Mutations in a minibinder against an Asp23/Gls24 family envelope stress response protein

One arginine stands out on the surface of this Asp23/Gls24 family envelope stress response protein: the starting binder meets it with a salt bridge and two backbone hydrogen bonds. Beside it lies a largely hydrophobic, helical face with charged edges. All structures and binding outcomes here come from prediction, and none has been measured.

Target sequence: MNKGLINNNFGQVRISGEVIAMYAGLQAVECFGIVGMAAINMRDGLVRLLKRDSLSKGISVNIIDNKVSIDFHVIVSYGVSIMAVSDNLMTSVKYKVEKFSGMQVDKINVFVEGVRVID

Starting binder sequence: SDRAEVARRLLARMREIFRRRGNEELLRMVEELQELHRRVPEDDEEGQDEVARRLGRLMRKPTDEEYRLIRDALEEVLIEVMEELREQANQ

Modelled complex:
Amino acid sequence: MNKGLINNNFGQVRISGEVIAMYAGLQAVECFGIVGMAAINMRDGLVRLLKRDSLSKGISVNIIDNKVSIDFHVIVSYGVSIMAVSDNLMTSVKYKVEKFSGMQVDKINVFVEGVRVID
Amino acid sequence: SDRAEVARRLLARMREIFRRRGNEELLRMVEELQELHRRVPEDDEEGQDEVARRLGRLMRKPTDEEYRLIRDALEEVLIEVMEELREQANQ
Repeated sequence: MNKGLINNNFGQVRISGEVIAMYAGLQAVECFGIVGMAAINMRDGLVRLLKRDSLSKGISVNIIDNKVSIDFHVIVSYGVSIMAVSDNLMTSVKYKVEKFSGMQVDKINVFVEGVRVID
Repeated sequence: SDRAEVARRLLARMREIFRRRGNEELLRMVEELQELHRRVPEDDEEGQDEVARRLGRLMRKPTDEEYRLIRDALEEVLIEVMEELREQANQ
């Protein structure tokens, strides 16, 4: 389910769920208030995007009927509004992934797995 | 696989970053990791995970500026790979 085929007016477009997940994760770790995908620091988080296991990355991507659905499992900074962080993440990722992939993003779910103090 | 291709391109970008900045220790480490990655089949998921794990340990050493350059390189690599996939579909 993390790999998909897209049909368009010109034929079939192969879109890799892995590449979309890596891109979405990269955009997510750059969002204010996000400290990683279940990672201790952003440097570890960046490289974990290359791992196969989506649970260790904190990202699941499904492509169904030419639409992208993304689940994020994130760690947020202490003292930030979880609602504001989630809204910003969803808005930013939707825009960037749609531009990046050429597909519509149907749904983004954000699961806050923990809160951590950043020095 | 796309994951293997991204890793290959990222390592190449990192090698050039450290070479240009004169960071000989990290340059050597990247070159060793490139050699390891070359021997891992693209469909060997455990091997690809090992490459990613070693890359993660390497990423603890760069300065903040070097990290930023690597991060930007990864974004560029992802864009390149996606554009190539879309171009293949249009041919």

The 91-residue binder lays helix 4 across the site, from that arginine, target R43, past target L46 and L26 to target F100. Binder helices 1 and 3 meet the stretch from target V47 to R52. Mutations always refer to the binder, and each variant is compared with the current lead, initially the starting design.

(1) R71Y improves predicted binding. In helix 4, the arginine packs on target E30 and L46 and forms a salt bridge with E30. Tyrosine keeps both packing contacts, adds target L26 and hydrogen-bonds to its backbone, while binder R68 takes over the salt bridge. The ring probably suits this partly hydrophobic spot, and the charge pairing survives. This variant becomes the current lead.

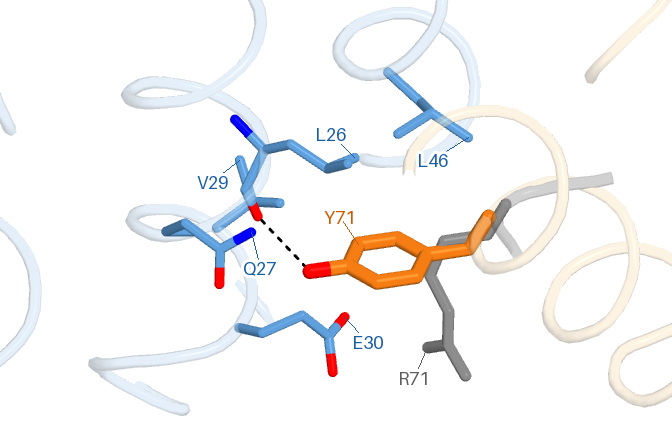
R71Y near target L26, E30 and L46, with the old side chain gray, the new one orange and target residues blue. The close-ups each come from a single predicted structure, whose polar contacts are dashed; the discussion ignores those that don't recur across predictions.

(2) With E46F+R57D+E75R, computed binding goes down sharply. Binder E46, in helix 3, gives up a salt bridge with target R52, and the phenylalanine finds no lasting partner. Position 57 makes no stable contact either way. Binder R75 still packs on target L26 but trades a hydrogen bond to Q27 for a salt bridge with E30. The cost cannot be assigned to one mutation.

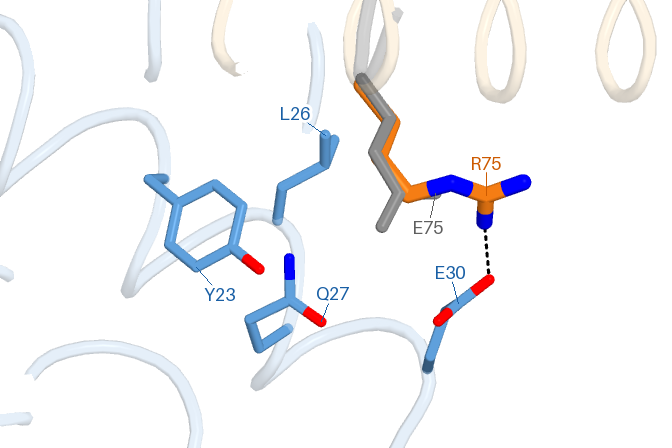
E75R with target Y23, L26, Q27 and E30.

(3) L55P weakens the modelled interaction. The leucine packs on target V47, whereas proline has no persistent contact and probably distorts helix 3. The binder shifts, gaining contacts with target L46, L50 and S101 but losing, among others, the packing of binder M59 on V47 and the hydrogen bond from binder R3 to the target L50 backbone.

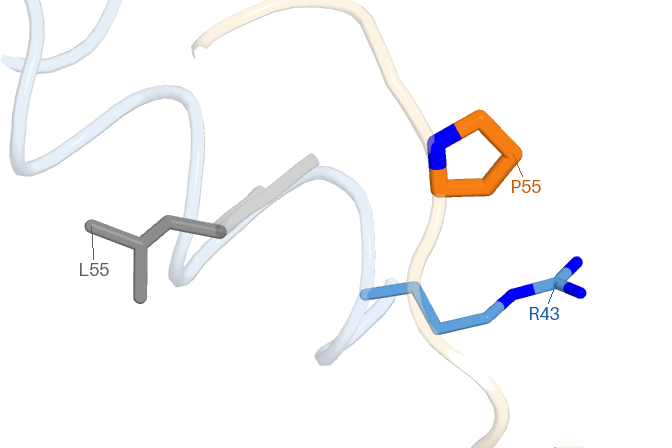
L55P near target R43, with the old binder laid onto the new pose.

(4) For Y67E, predicted binding is reduced. The tyrosine in helix 4 rests on target R43 and L46; glutamate only grazes M42 and R43. Binder Y71 moves its hydrogen bond from the backbone of target L26 to that of M42, and binder R68 loses its salt bridge. A negative charge near R43 seems a poor substitute for the ring's packing.

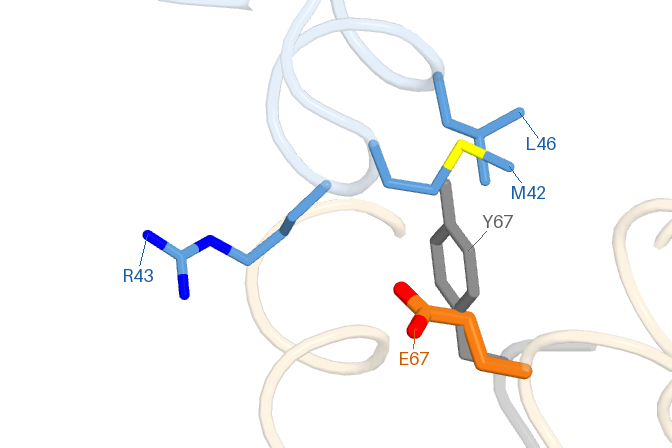
Y67E with target M42, R43 and L46.

(5) Y67I+Y71P+M82H greatly reduces predicted binding, and no reliable complex emerges. Three interface residues of helix 4 change together: both tyrosines, and the methionine that packs on target V19, I20, F100 and S101. Proline within the helix is a plausible culprit, though the loss of either ring or a more polar residue at 82 could also contribute.

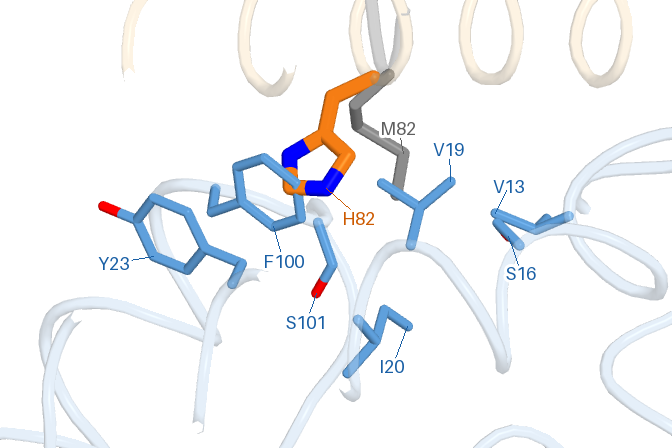
M82H near target V19, I20, F100 and S101, with the variant laid onto the earlier design's pose.

(6) With D2P+A7L+A52L, the modelled interaction gets stronger. Proline at the start of helix 1 keeps the packing on target I15 and V19 while removing a negative charge near target E18. Binder L7, like the alanine before it, only brushes target L50. In helix 3, binder L52 extends the packing from target L50 to K51. Less repulsion and more hydrophobic contact may together outweigh two lost contacts with target R52, including the salt bridge from binder D49. All three mutations enter the current lead.

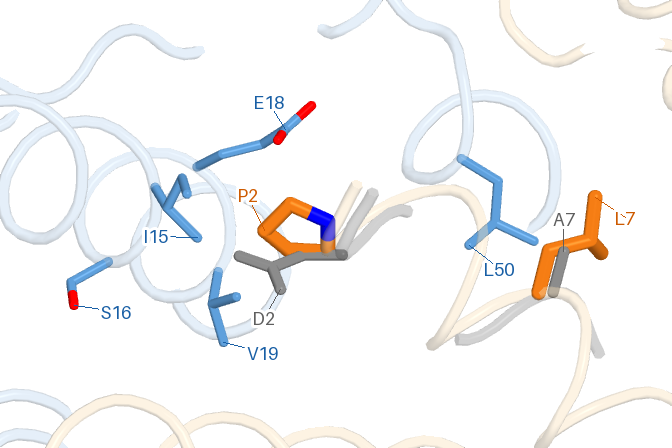
D2P and A7L with target I15, E18, V19 and L50.

(7) R68E+Y71M+L78W sends computed binding far down, leaving no dependable pose. The first mutation puts a like charge where the binder had a salt bridge with target E30, and the second removes the ring and hydroxyl that engage target L26. Tryptophan may also be too bulky for the space binder L78 fills among target M22, Y23 and F100. These effects are not separated.

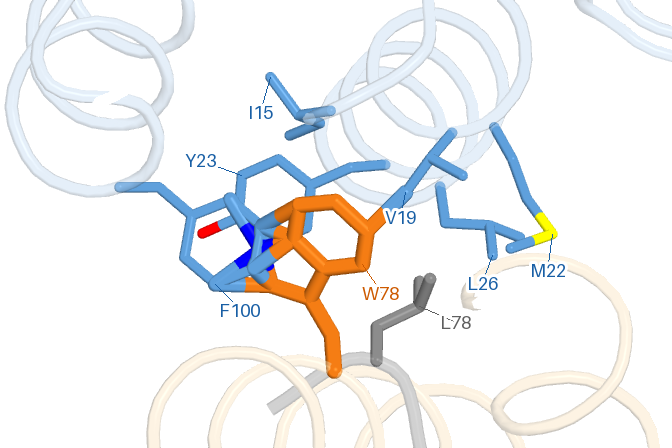
L78W with target M22, Y23, L26 and F100.

(8) Y67N+L74F+A89T lowers computed binding. Asparagine makes only glancing contact with target M42 and R43, giving up the tyrosine's packing on R43 and L46. Binder F74 adds target L49 and L50 to the leucine's partners, L26 and L46, and position 89 moves from target Q12 to V13. Binder M59 loses its hold on target R43 and V47. The resemblance to Y67E points to position 67, without proving it responsible.

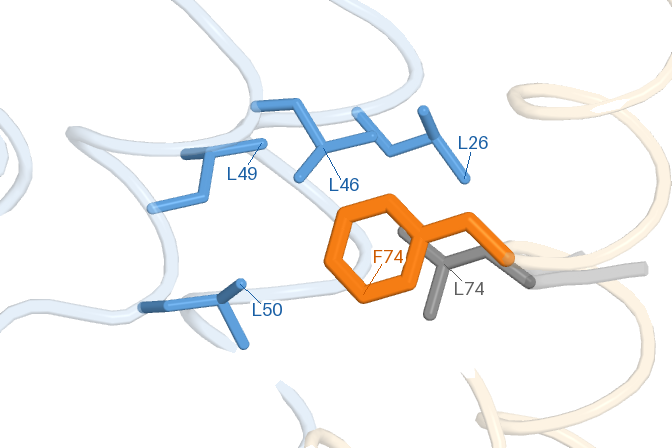
L74F with target L26, L46, L49 and L50.

(9) G56A makes the modelled interaction much weaker, and the binder has no well-defined placement. The glycine in helix 3 only just reaches target V47, so its contacts do not explain so large an effect. One possibility is that the helix passes too close to the target to admit even a methyl group.

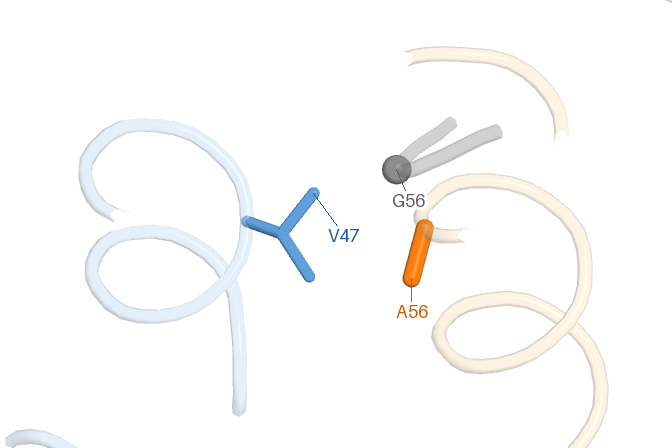
G56A beside target V47.

(10) For D43E+L74F+M82Y, computed binding goes up. Binder E43, in a loop, comes just within reach of target R52. Binder F74 again spans target L26, L46, L49 and L50. Tyrosine at 82 keeps the methionine's packing on target S16, V19, I20 and F100, and adds S101 with a hydrogen bond to its backbone. Binder R86 loses its bond to the target F100 backbone, and binder Y71 leaves target L46. The two new rings probably cover the hydrophobic face more fully, though neither is tested alone. The current lead takes all three mutations.

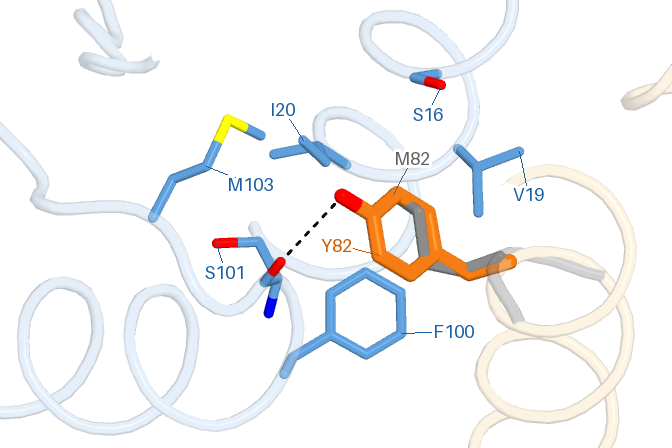
M82Y with target S16, V19, I20, F100 and S101.

(11) R60V+R68K+E75Y reduces predicted binding severely, with no trustworthy pose. In the current lead, binder R60 lightly contacts target R43, binder R68 pairs with target E30, and binder E75 hydrogen-bonds to target Y23 while packing on Y23 and L26. Lysine preserves the charge at 68, so crowding by the new tyrosine is a reasonable but untested explanation.

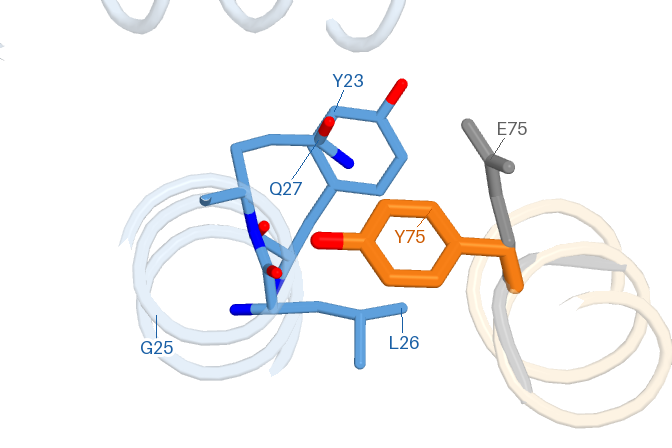
E75Y near target Y23, L26 and Q27, with the variant laid onto the earlier design's pose.

(12) With Y67D, the modelled interaction gets far weaker, and no convincing complex forms. Aspartate is short and charged, and is unlikely to reproduce the ring's packing on target R43 and L46. As with glutamate, the opportunity to pair with the arginine does not appear to compensate.

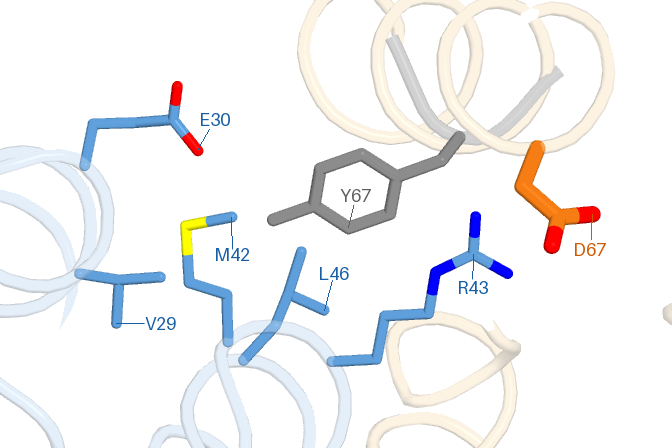
Y67D near target M42, R43 and L46, with the variant laid onto the earlier design's pose.

(13) P62A+Y71R+Y82M reduces predicted binding. Alanine keeps the loop's backbone hydrogen bond to target R43. The other two mutations restore starting residues: binder R71 exchanges the hydrogen bond to target L26 for a salt bridge with E30, and binder M82 loses target S16 and S101. Binder R86 gains bonds to the target F100 and S101 backbone. The result fits a preference for the two tyrosines, although a more flexible loop may also contribute.

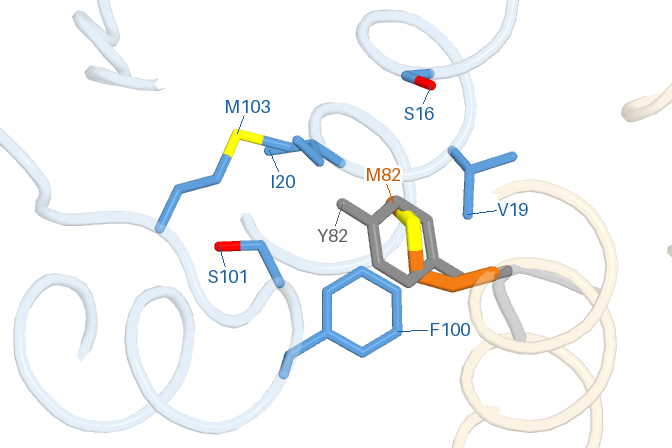
Y82M with target S16, V19, I20, F100 and S101.

(14) Computed binding goes down with R3Q. Glutamine in helix 1 still packs on target L50 and R52 but lacks the arginine's hydrogen bond to the L50 backbone. That bond seems to be worth more than relief from the like charge of target R52.

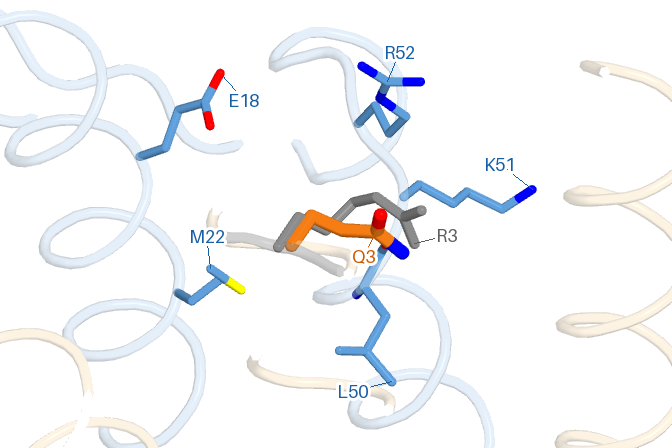
R3Q with target L50, K51 and R52.

(15) Y71M greatly weakens the modelled interaction. Methionine packs on target L46 instead of L26 and E30, and cannot supply the hydroxyl's hydrogen bond. The binder moves, parting its L7, M59 and Y67 from target L50, V47 and L46, respectively. The tyrosine thus appears to help position the whole interface.

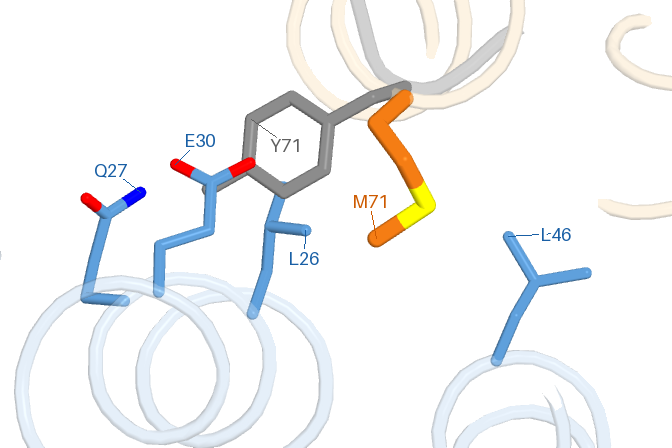
Y71M with target L26, E30 and L46.

(16) For R3D+L10A+E43S, predicted binding falls steeply. Aspartate still packs on target R52, but it loses the hydrogen bond to L50 and brings a negative charge near target E18. Binder positions 10 and 43 lose their marginal contacts with target L50 and R52. Position 3 is a likely contributor given R3Q, though the smaller residue at 10 might also loosen the binder's fold.

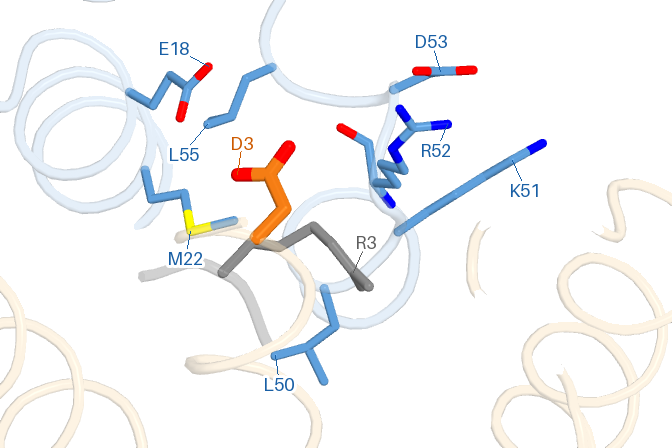
R3D with target E18, L50, K51 and R52.

(17) Y71L causes a large drop in computed binding. Leucine only skims target L26, E30 and L46 and offers no side-chain hydrogen bond. The pose changes again, with binder M59 leaving target V47, binder Y67 leaving target L46, and binder E42 losing a backbone bond to target R52. Both methionine and leucine do much worse than tyrosine, suggesting that position 71 needs reach and a polar tip.

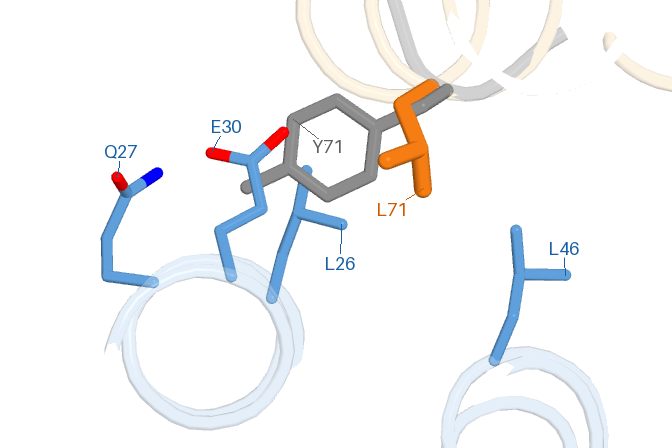
Y71L with target L26, E30 and L46.

(18) With L7Q+L52I+L85I, predicted binding is greatly reduced, and the binder's position is unresolved. The three leucines pack on target L50, on L50 and K51, and on I15, respectively. Glutamine brings polarity to a hydrophobic contact, while isoleucine branches close to the backbone and is less favorable in helices. Any of these could contribute.

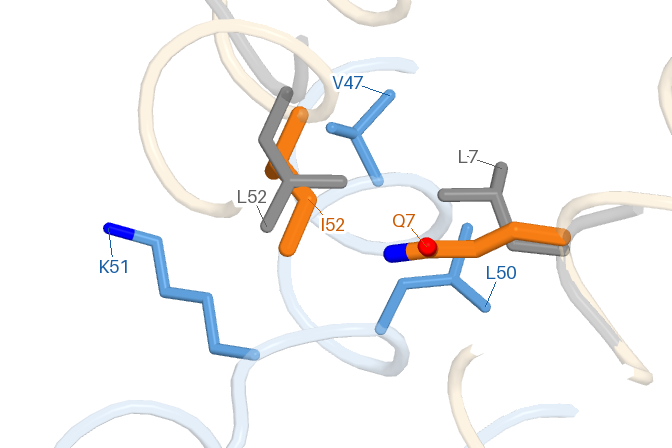
L52I and L7Q near target V47, L50 and K51, with the variant laid onto the earlier design's pose.

The best design overall is variant 10, which carries D2P+A7L+D43E+A52L+R71Y+L74F+M82Y. Its interface is modelled with confidence, and its predicted binding is far better than that of the starting design.

Final binder sequence: SPRAEVLRRLLARMREIFRRRGNEELLRMVEELQELHRRVPEEDEEGQDEVLRRLGRLMRKPTDEEYRLIYDAFEEVLIEVYEELREQANQ

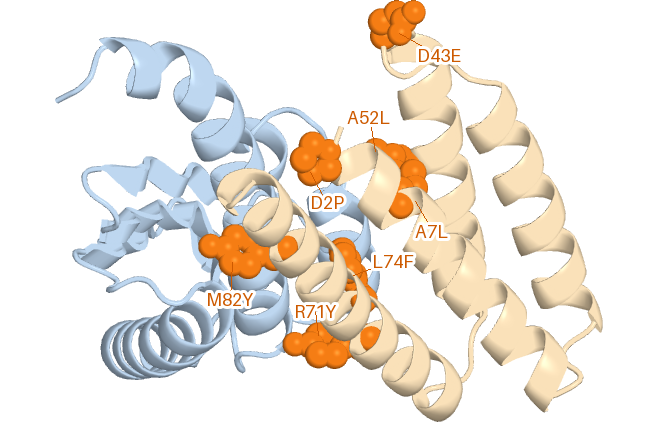
The final complex, with the target pale blue, the binder pale orange and the side chains that differ from the start as orange spheres.

The predictions favor a binder that covers this target's hydrophobic face with a row of large side chains on helix 4. The clearest preferences are for tyrosine at 67, against target R43 and L46, and at 71, where it hydrogen-bonds to the target L26 backbone. Phenylalanine at 74, among the target's leucines, and tyrosine at 82, reaching target S101, are favored as part of a group. Binder L78 and I79 complete the row at target F100.

At the edges, single mutations support arginine at binder position 3, leucine at 55 and glycine at 56. The best model also has proline at 2, leucines at 7 and 52 against target L50, salt bridges from binder D64 to target R43 and from binder R68 to target E30, and a hydrogen bond from binder E75 to target Y23. The predictions disfavor acidic residues at 67, methionine or leucine at 71, proline at 55 and even an alanine at 56. Less certainly, they argue against negative charge near target E18.